The target is the phosphocarrier protein HPr from Mucor: MLSQEVAITTPNGFKVRPVTKFIKTARSLKSDITLSCNGKTADSKSPSNLMALALTNGDVVTISVNGSDEEKNLKTMVELMKKLGGQ

The starting design is a 94-residue minibinder: SKKIEKALKRLVEFIESMGVSPEEDIEEAKKKVRKRLRSGVLSKKDMDRLTELLDDLVDKLAKAGAKNLSKKLKRLISMALFLVMVAEDVAAEN

Computed backbone of the complex, before any changes:
């Protein structure tokens, strides 16, 4: 299992369209991917859990990847989150 | 707050107008919406409106600092998001 932190910097937060893109990418990978923020954890393939994180500007999210190709898949999800969360 | 209640009511009413009960099984709701999108009963414009209503609710919840969302509210948000994803899937088929 590998993990990396990403800061959310967009004033508009992590809204519906970014969340759908994140979920679609996460579902295409053969790793277990979870997000953690402020003591809450969400499976990246579950819309309800992701929306419930209510990620907003200033939040630091930990992305954790477990499975085959952990290093590659973590890099993919971190770069996507940076792009969707305002870098 | 009154703004959150209004946004929630609008989202629920719109979901109901799509022929979906907010309390029904999410997988059955997805099947209904997929069929209605393919037949043209529901349009891309309808699904864009769903997206706007969900974004509005989530924005208001975030601004109010809501941290402990009820199970019912989480379920509604999840259903709405899955329905938006169904619309994206159907659009990609063309």
């Amino acid at each position: 299992m590998l993990s990396q932190e990403v800061a959310i910097t967009t004033p508009n937060g992590f809204k519906v369209r970014p969340v759908t893109k994140f979920i679609k990418t996460a579902r295409s990978l053969k790793s277990d991917i979870t997000l953690s923020c402020n003591g809450k954890t969400a499976d990246s393939k579950s819309p309800s859990n992701l929306m419930a994180l209510a990620l907003t500007n200033g939040d630091v999210v930990t992305i954790s990847v477990n499975g085959s190709d952990e290093e590659k898949n973590l890099k993919t999800m971190v770069e996507l989150m940076k792009k969707l969360g305002g870098q | 707050s009154k703004k959150i209640e209004k946004a929630l009511k609008r989202l629920v009413e719109f979901i109901e107008s799509m022929g979906v009960s907010p309390e029904e099984d999410i997988e059955e709701a997805k099947k209904k919406v997929r069929k209605r999108l393919r037949s043209g009963v529901l349009s891309k414009k309808d699904m864009d409106r769903l997206t706007e209503l969900l974004d509005d609710l989530v924005d208001k919840l975030a601004k109010a600092g809501a941290k402990n969302l009820s199970k019912k509210l989480k379920r509604l948000i999840s259903m709405a998001l899955f329905l938006v994803m169904v619309a994206e899937d159907v659009a990609a088929e063309n």

The site is a mostly helical face of the target. It has a hydrophobic patch around V16, P47 and M51, bordered by the positive side chains of K15, R17, K24 and R27 and by loops that include N12 and L55. The binder covers it with helices 3 and 4, setting L81 against the patch and pairing D48 and E88 with the target's R17.

All structures and binding effects here are computed, and none has been measured. Each mutant is built on, and compared with, the best design so far, called the incumbent.

## Mutant 1: D55M

D55M is predicted to diminish binding sharply. The binder's D55 lies against the target's K15 and V16 and hydrogen bonds to the V16 backbone. Methionine cannot make a comparable bond, and the mutant has no reliably predicted position on the target, which suggests that the aspartate is an anchor. The starting design stays.

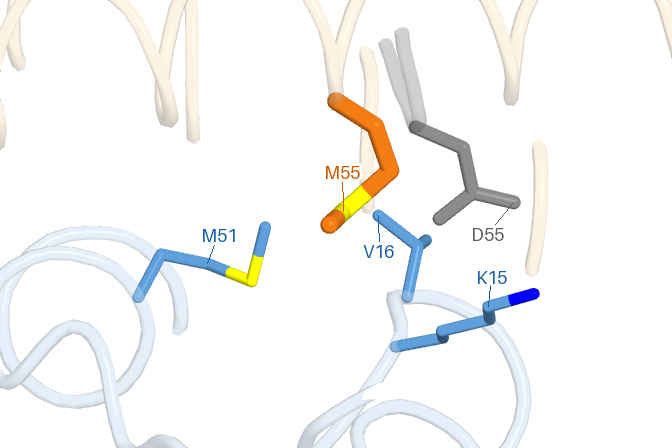
D55M near the target's K15, V16 and M51, with the old side chain gray, the new one orange and target residues blue. These views use one predicted model apiece and draw its polar contacts as dashes; a bond that most other predictions lack is treated as absent in the text.

## Mutant 2: T51V

With T51V, predicted affinity increases. Threonine on helix 3 touches the target's V16 and R17 and hydrogen bonds to R17. Valine gives up that bond but keeps both neighbors, and the backbone of the binder's M85 gains a hydrogen bond to the target's K24. A methyl group probably suits the greasy V16 better than a hydroxyl does. This mutant becomes the incumbent.

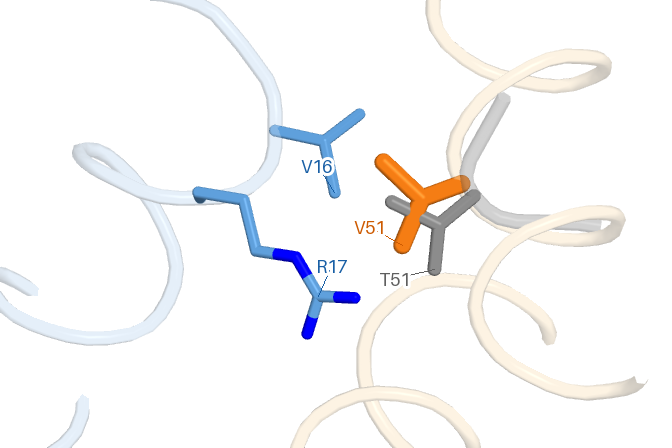
T51V beside the target's V16 and R17.

## Mutant 3: A62L + V84A

A62L + V84A is expected to be a weaker binder. Leucine on helix 3 firms up a faint contact with the target's A54, but alanine on helix 4 no longer reaches the target's V16 and T20. The lost packing may outweigh the gain, though the two effects cannot be separated. Neither swap is kept.

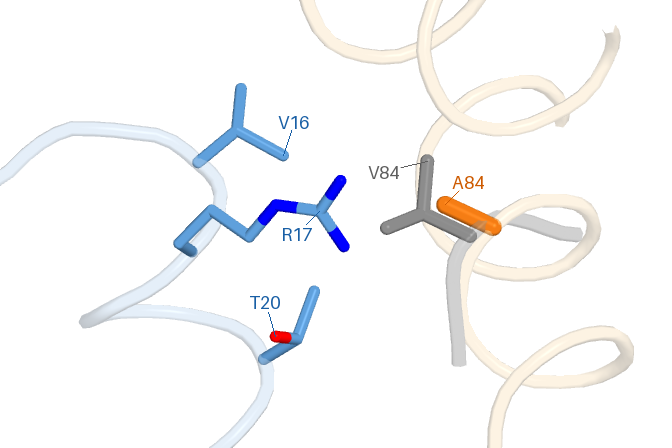
V84A with the target's V16, R17 and T20.

## Mutant 4: F82Y

F82Y is predicted to boost binding. Phenylalanine on helix 4 rests against the target's P47 and R27. Tyrosine keeps the proline contact and hydrogen bonds to the arginine, so a polar partner for R27 is the likely benefit. The incumbent takes on Y82.

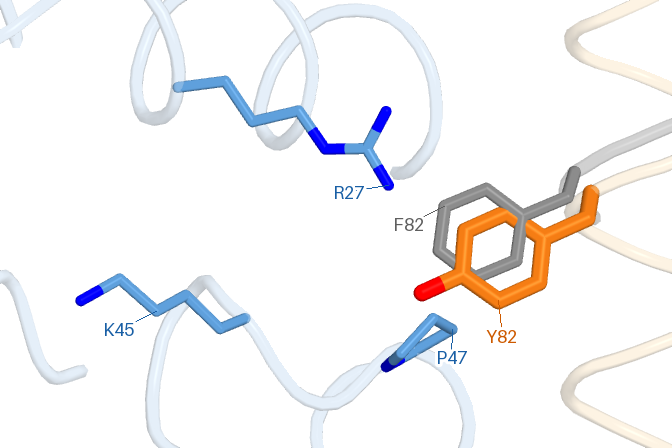
F82Y near the target's R27, K45 and P47.

## Mutant 5: I77Y + E88Y

Predicted binding is reduced by I77Y + E88Y. On helix 4, Y77 keeps isoleucine's contact with the target's M51 but not with S48. E88 forms salt bridges with the target's R17 and K24 and a hydrogen bond to T20, whereas uncharged Y88 only hydrogen bonds to R17 and leans on T20. The binder also shifts, shedding contacts in both helices. Either ring could be responsible, and both are dropped.

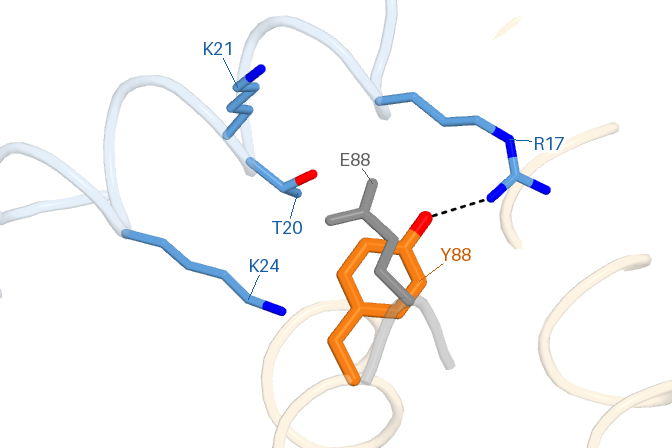
E88Y among the target's R17, T20, K21 and K24.

## Mutant 6: K74Q + E88D

For K74Q + E88D, predicted affinity decreases. Glutamine on helix 4 touches the target's S48 just as lysine does. Aspartate keeps the salt bridge to the target's R17 but loses K24 and T20, presumably because it is a carbon shorter than glutamate. That makes E88D the likelier cause, though it is not tested alone. The incumbent stands.

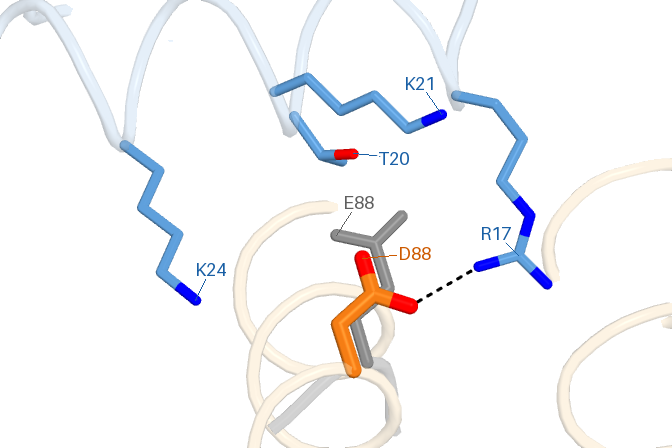
E88D with the target's R17, T20, K21 and K24.

## Mutant 7: L73Q

L73Q is predicted to diminish binding. Neither side chain at this helix 4 position makes lasting contact with the target, so the effect appears indirect. The binder's L81 and V84 lose the target's V19 and T20 respectively, while other contacts form nearby. Leucine may help seat the helix, but the contacts give no clear explanation. L73 stays.

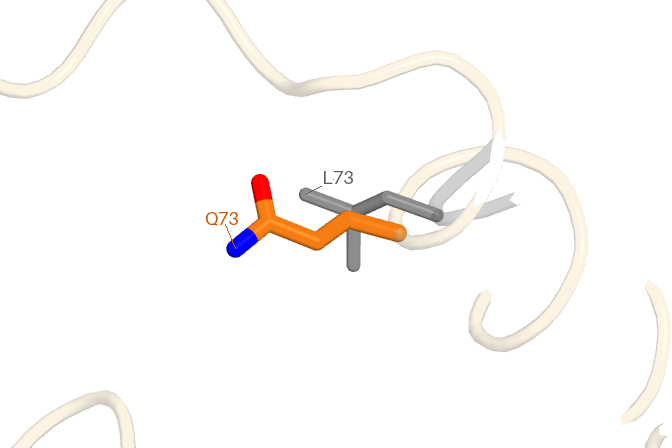
L73Q, with no target residue close enough to draw.

## Mutant 8: V58R + Y82E

V58R + Y82E is expected to be a stronger binder. Valine on helix 3 touches only the target's M51. Arginine stretches along the target's F14, K15, M51 and A54 and hydrogen bonds to the backbone of its N12 and L55. This suits a side chain with a long nonpolar stem and a tip rich in hydrogen bond donors.

On helix 4, glutamate gives up the target's P47 but turns the hydrogen bond with R27 into a salt bridge. Either swap could drive the gain, and both enter the incumbent.

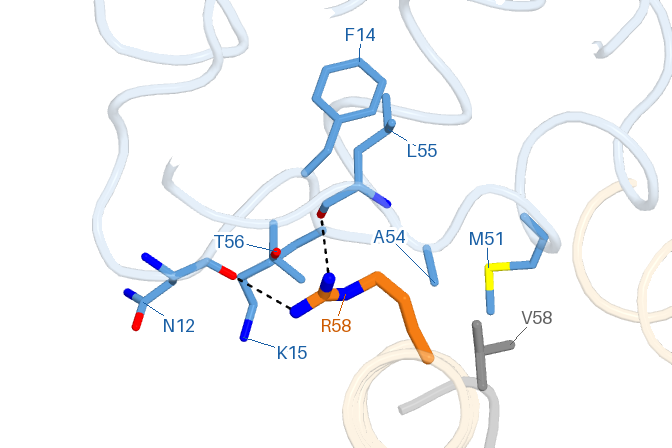
V58R among the target's N12, F14, K15, M51, A54, L55 and T56.

## Mutant 9: R58Y

With R58Y, predicted affinity decreases. Tyrosine covers the same target residues as arginine and still hydrogen bonds to the backbone of the target's L55, but its other bond goes to F14 instead of N12. The binder's I77 also loses the target's S48. Flexible arginine may fit these loops better in the current setting, and it is retained.

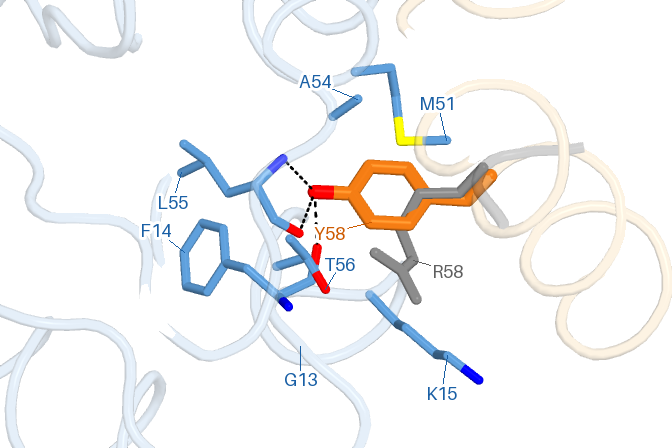
R58Y near the target's G13, F14, K15, M51, A54, L55 and T56.

## Mutant 10: M18L + L42I

M18L + L42I leaves predicted binding essentially unchanged. These are conservative swaps in the binder's helix 1 and a loop, and neither position engages the target before or after. They are not carried forward.

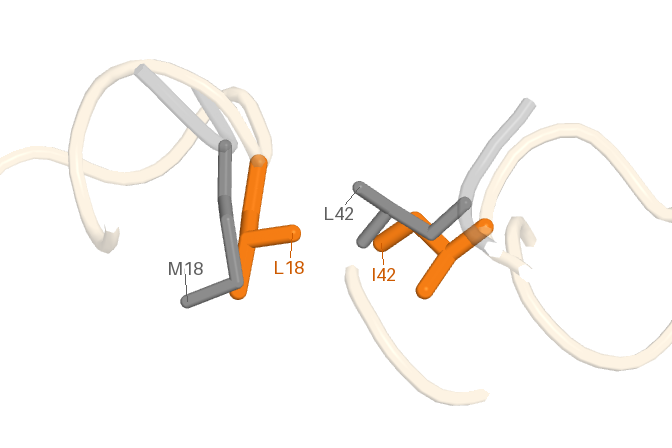
M18L and L42I, with no target residue within drawing range.

## Mutant 11: L8M + S78T

Predicted binding is improved by L8M + S78T. Position 8 on helix 1 stays off the interface. On helix 4, serine's hydrogen bond to the target's S48 gives way to threonine's light brush with P47 and S48, and the binder's L54 loses the target's M51. These contacts do not explain the gain, and neither swap can be credited alone. The pair joins the incumbent.

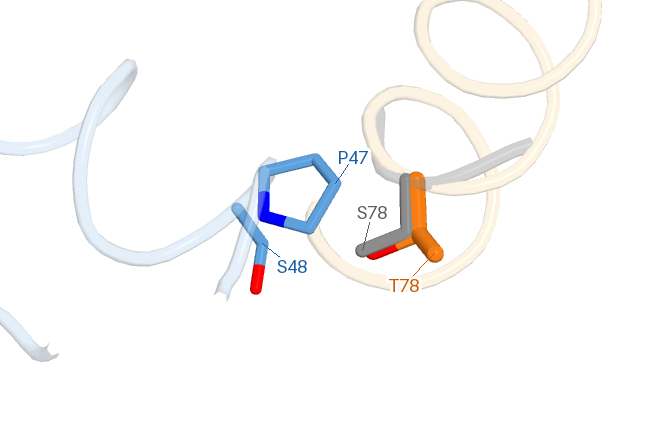
S78T beside the target's P47 and S48.

## Mutant 12: D55Y

D55Y is expected to be a much weaker binder. Tyrosine touches and hydrogen bonds to the target's K15, but it loses aspartate's contact with V16, including the backbone bond. The new bond seems a poor substitute for the old anchor. D55 remains.

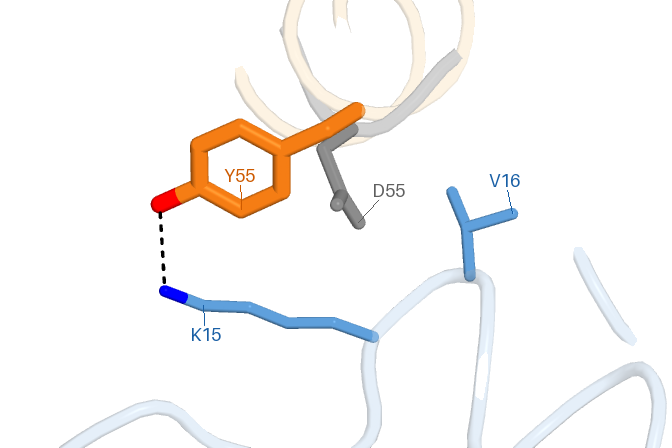
D55Y next to the target's K15 and V16.

## Mutant 13: V51A + E88A

V51A + E88A is predicted to diminish binding. A51 still touches the target's R17 but falls short of V16. A88 only grazes the target's K24, with none of glutamate's salt bridges or its hydrogen bond to T20. Both losses plausibly contribute, and the incumbent is unchanged.

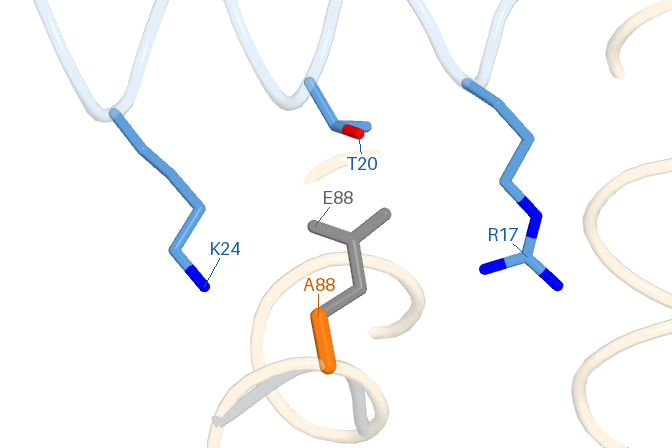
E88A with the target's R17, T20 and K24.

## Mutant 14: R58Y + A62P

Predicted affinity holds about level with R58Y + A62P. Tyrosine again bonds to the backbone of the target's F14 and L55, in place of arginine's N12 and L55. Proline, like alanine, only skims the target near A54. Along helix 3, L54 and L61 gain contact with the target's M51, and D59 forms a salt bridge with its K15.

Since R58Y alone reduces predicted binding, proline may compensate by adjusting the helix, although the incumbent has also changed since that test. Neither swap is adopted.

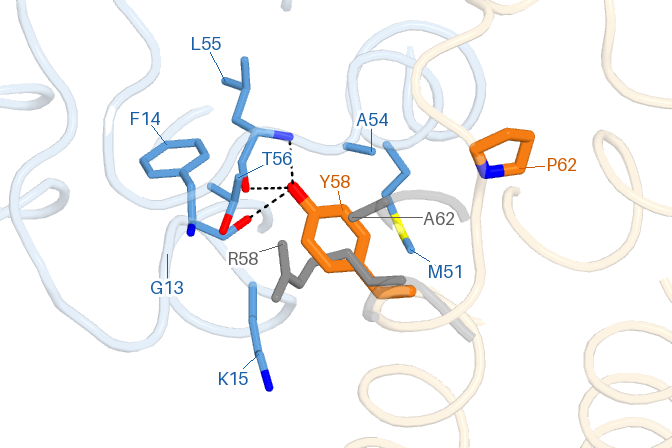
R58Y and A62P near the target's G13, F14, K15, M51, A54, L55 and T56.

## Mutant 15: D55K

With D55K, predicted affinity decreases steeply. Lysine touches the target's V16 but makes no bond to its backbone, and it brings positive charge to an already positive area. The binder's R58 ends up near the like-charged K15 of the target, and a new salt bridge from D59 to K15 does not make up the loss. Methionine, tyrosine and lysine all lack aspartate's compact hydrogen bond acceptor, the likeliest common cause. D55 is kept.

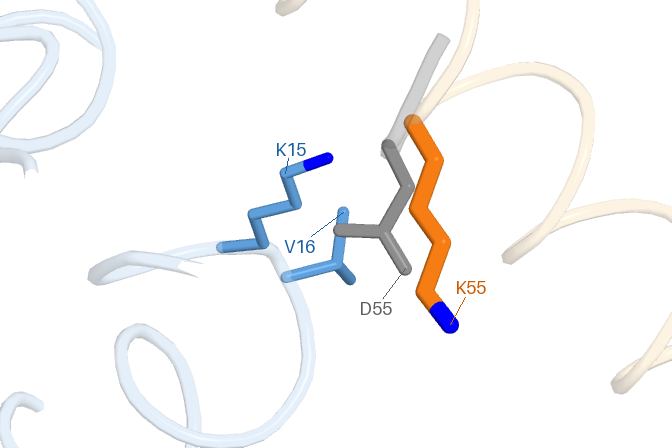
D55K beside the target's K15 and V16.

## Mutant 16: D48Q

D48Q makes no appreciable difference to predicted binding. On helix 3, a salt bridge to the target's R17 becomes a hydrogen bond. A neutral polar partner seems sufficient here, perhaps because the binder's E88 already pairs with that arginine. The incumbent keeps D48.

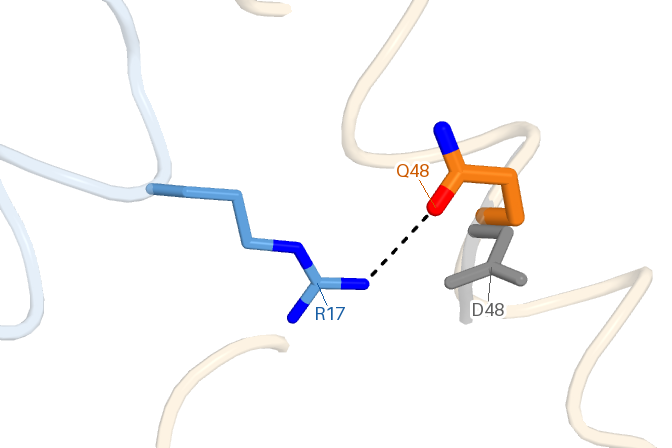
D48Q next to the target's R17.

## What this target wants

The best design is mutant 11, which differs from the start by L8M + T51V + V58R + S78T + F82E: SKKIEKAMKRLVEFIESMGVSPEEDIEEAKKKVRKRLRSGVLSKKDMDRLVELLDDLRDKLAKAGAKNLSKKLKRLITMALELVMVAEDVAAEN

It is expected to be a much stronger binder than the starting design, and its interface is predicted with confidence.

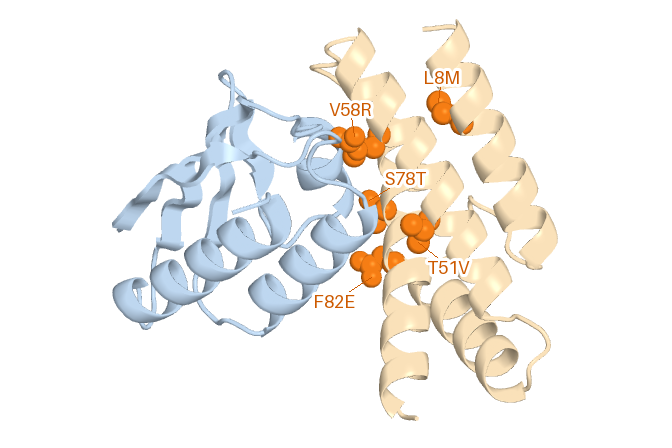
The final complex, with the target pale blue, the binder pale orange and side chains that differ from the start as orange spheres.

On helix 3, the predictions favor aspartate at 55 above all, bonded to the backbone of the target's V16. They prefer valine to threonine at 51, against the side chain of V16. At 58 they favor arginine reaching into the target's loops, with tyrosine keeping pace only alongside P62. Position 48 tolerates either aspartate or glutamine.

On helix 4, the favored designs keep I77, L81, V84 and M85 as a hydrophobic strip across the target's M51, P47, T20 and I23. Beside it, they place a polar or acidic residue at 82 for the target's R27, and a glutamate at 88 long enough to span its R17 and K24.

The predictions argue most strongly against replacing D55 with a large or positive side chain. They also disfavor glutamine in place of L73, even though it lies off the interface. Shortening or neutralizing E88 and trimming V51 or V84 look unwise too, though that evidence comes only from paired swaps.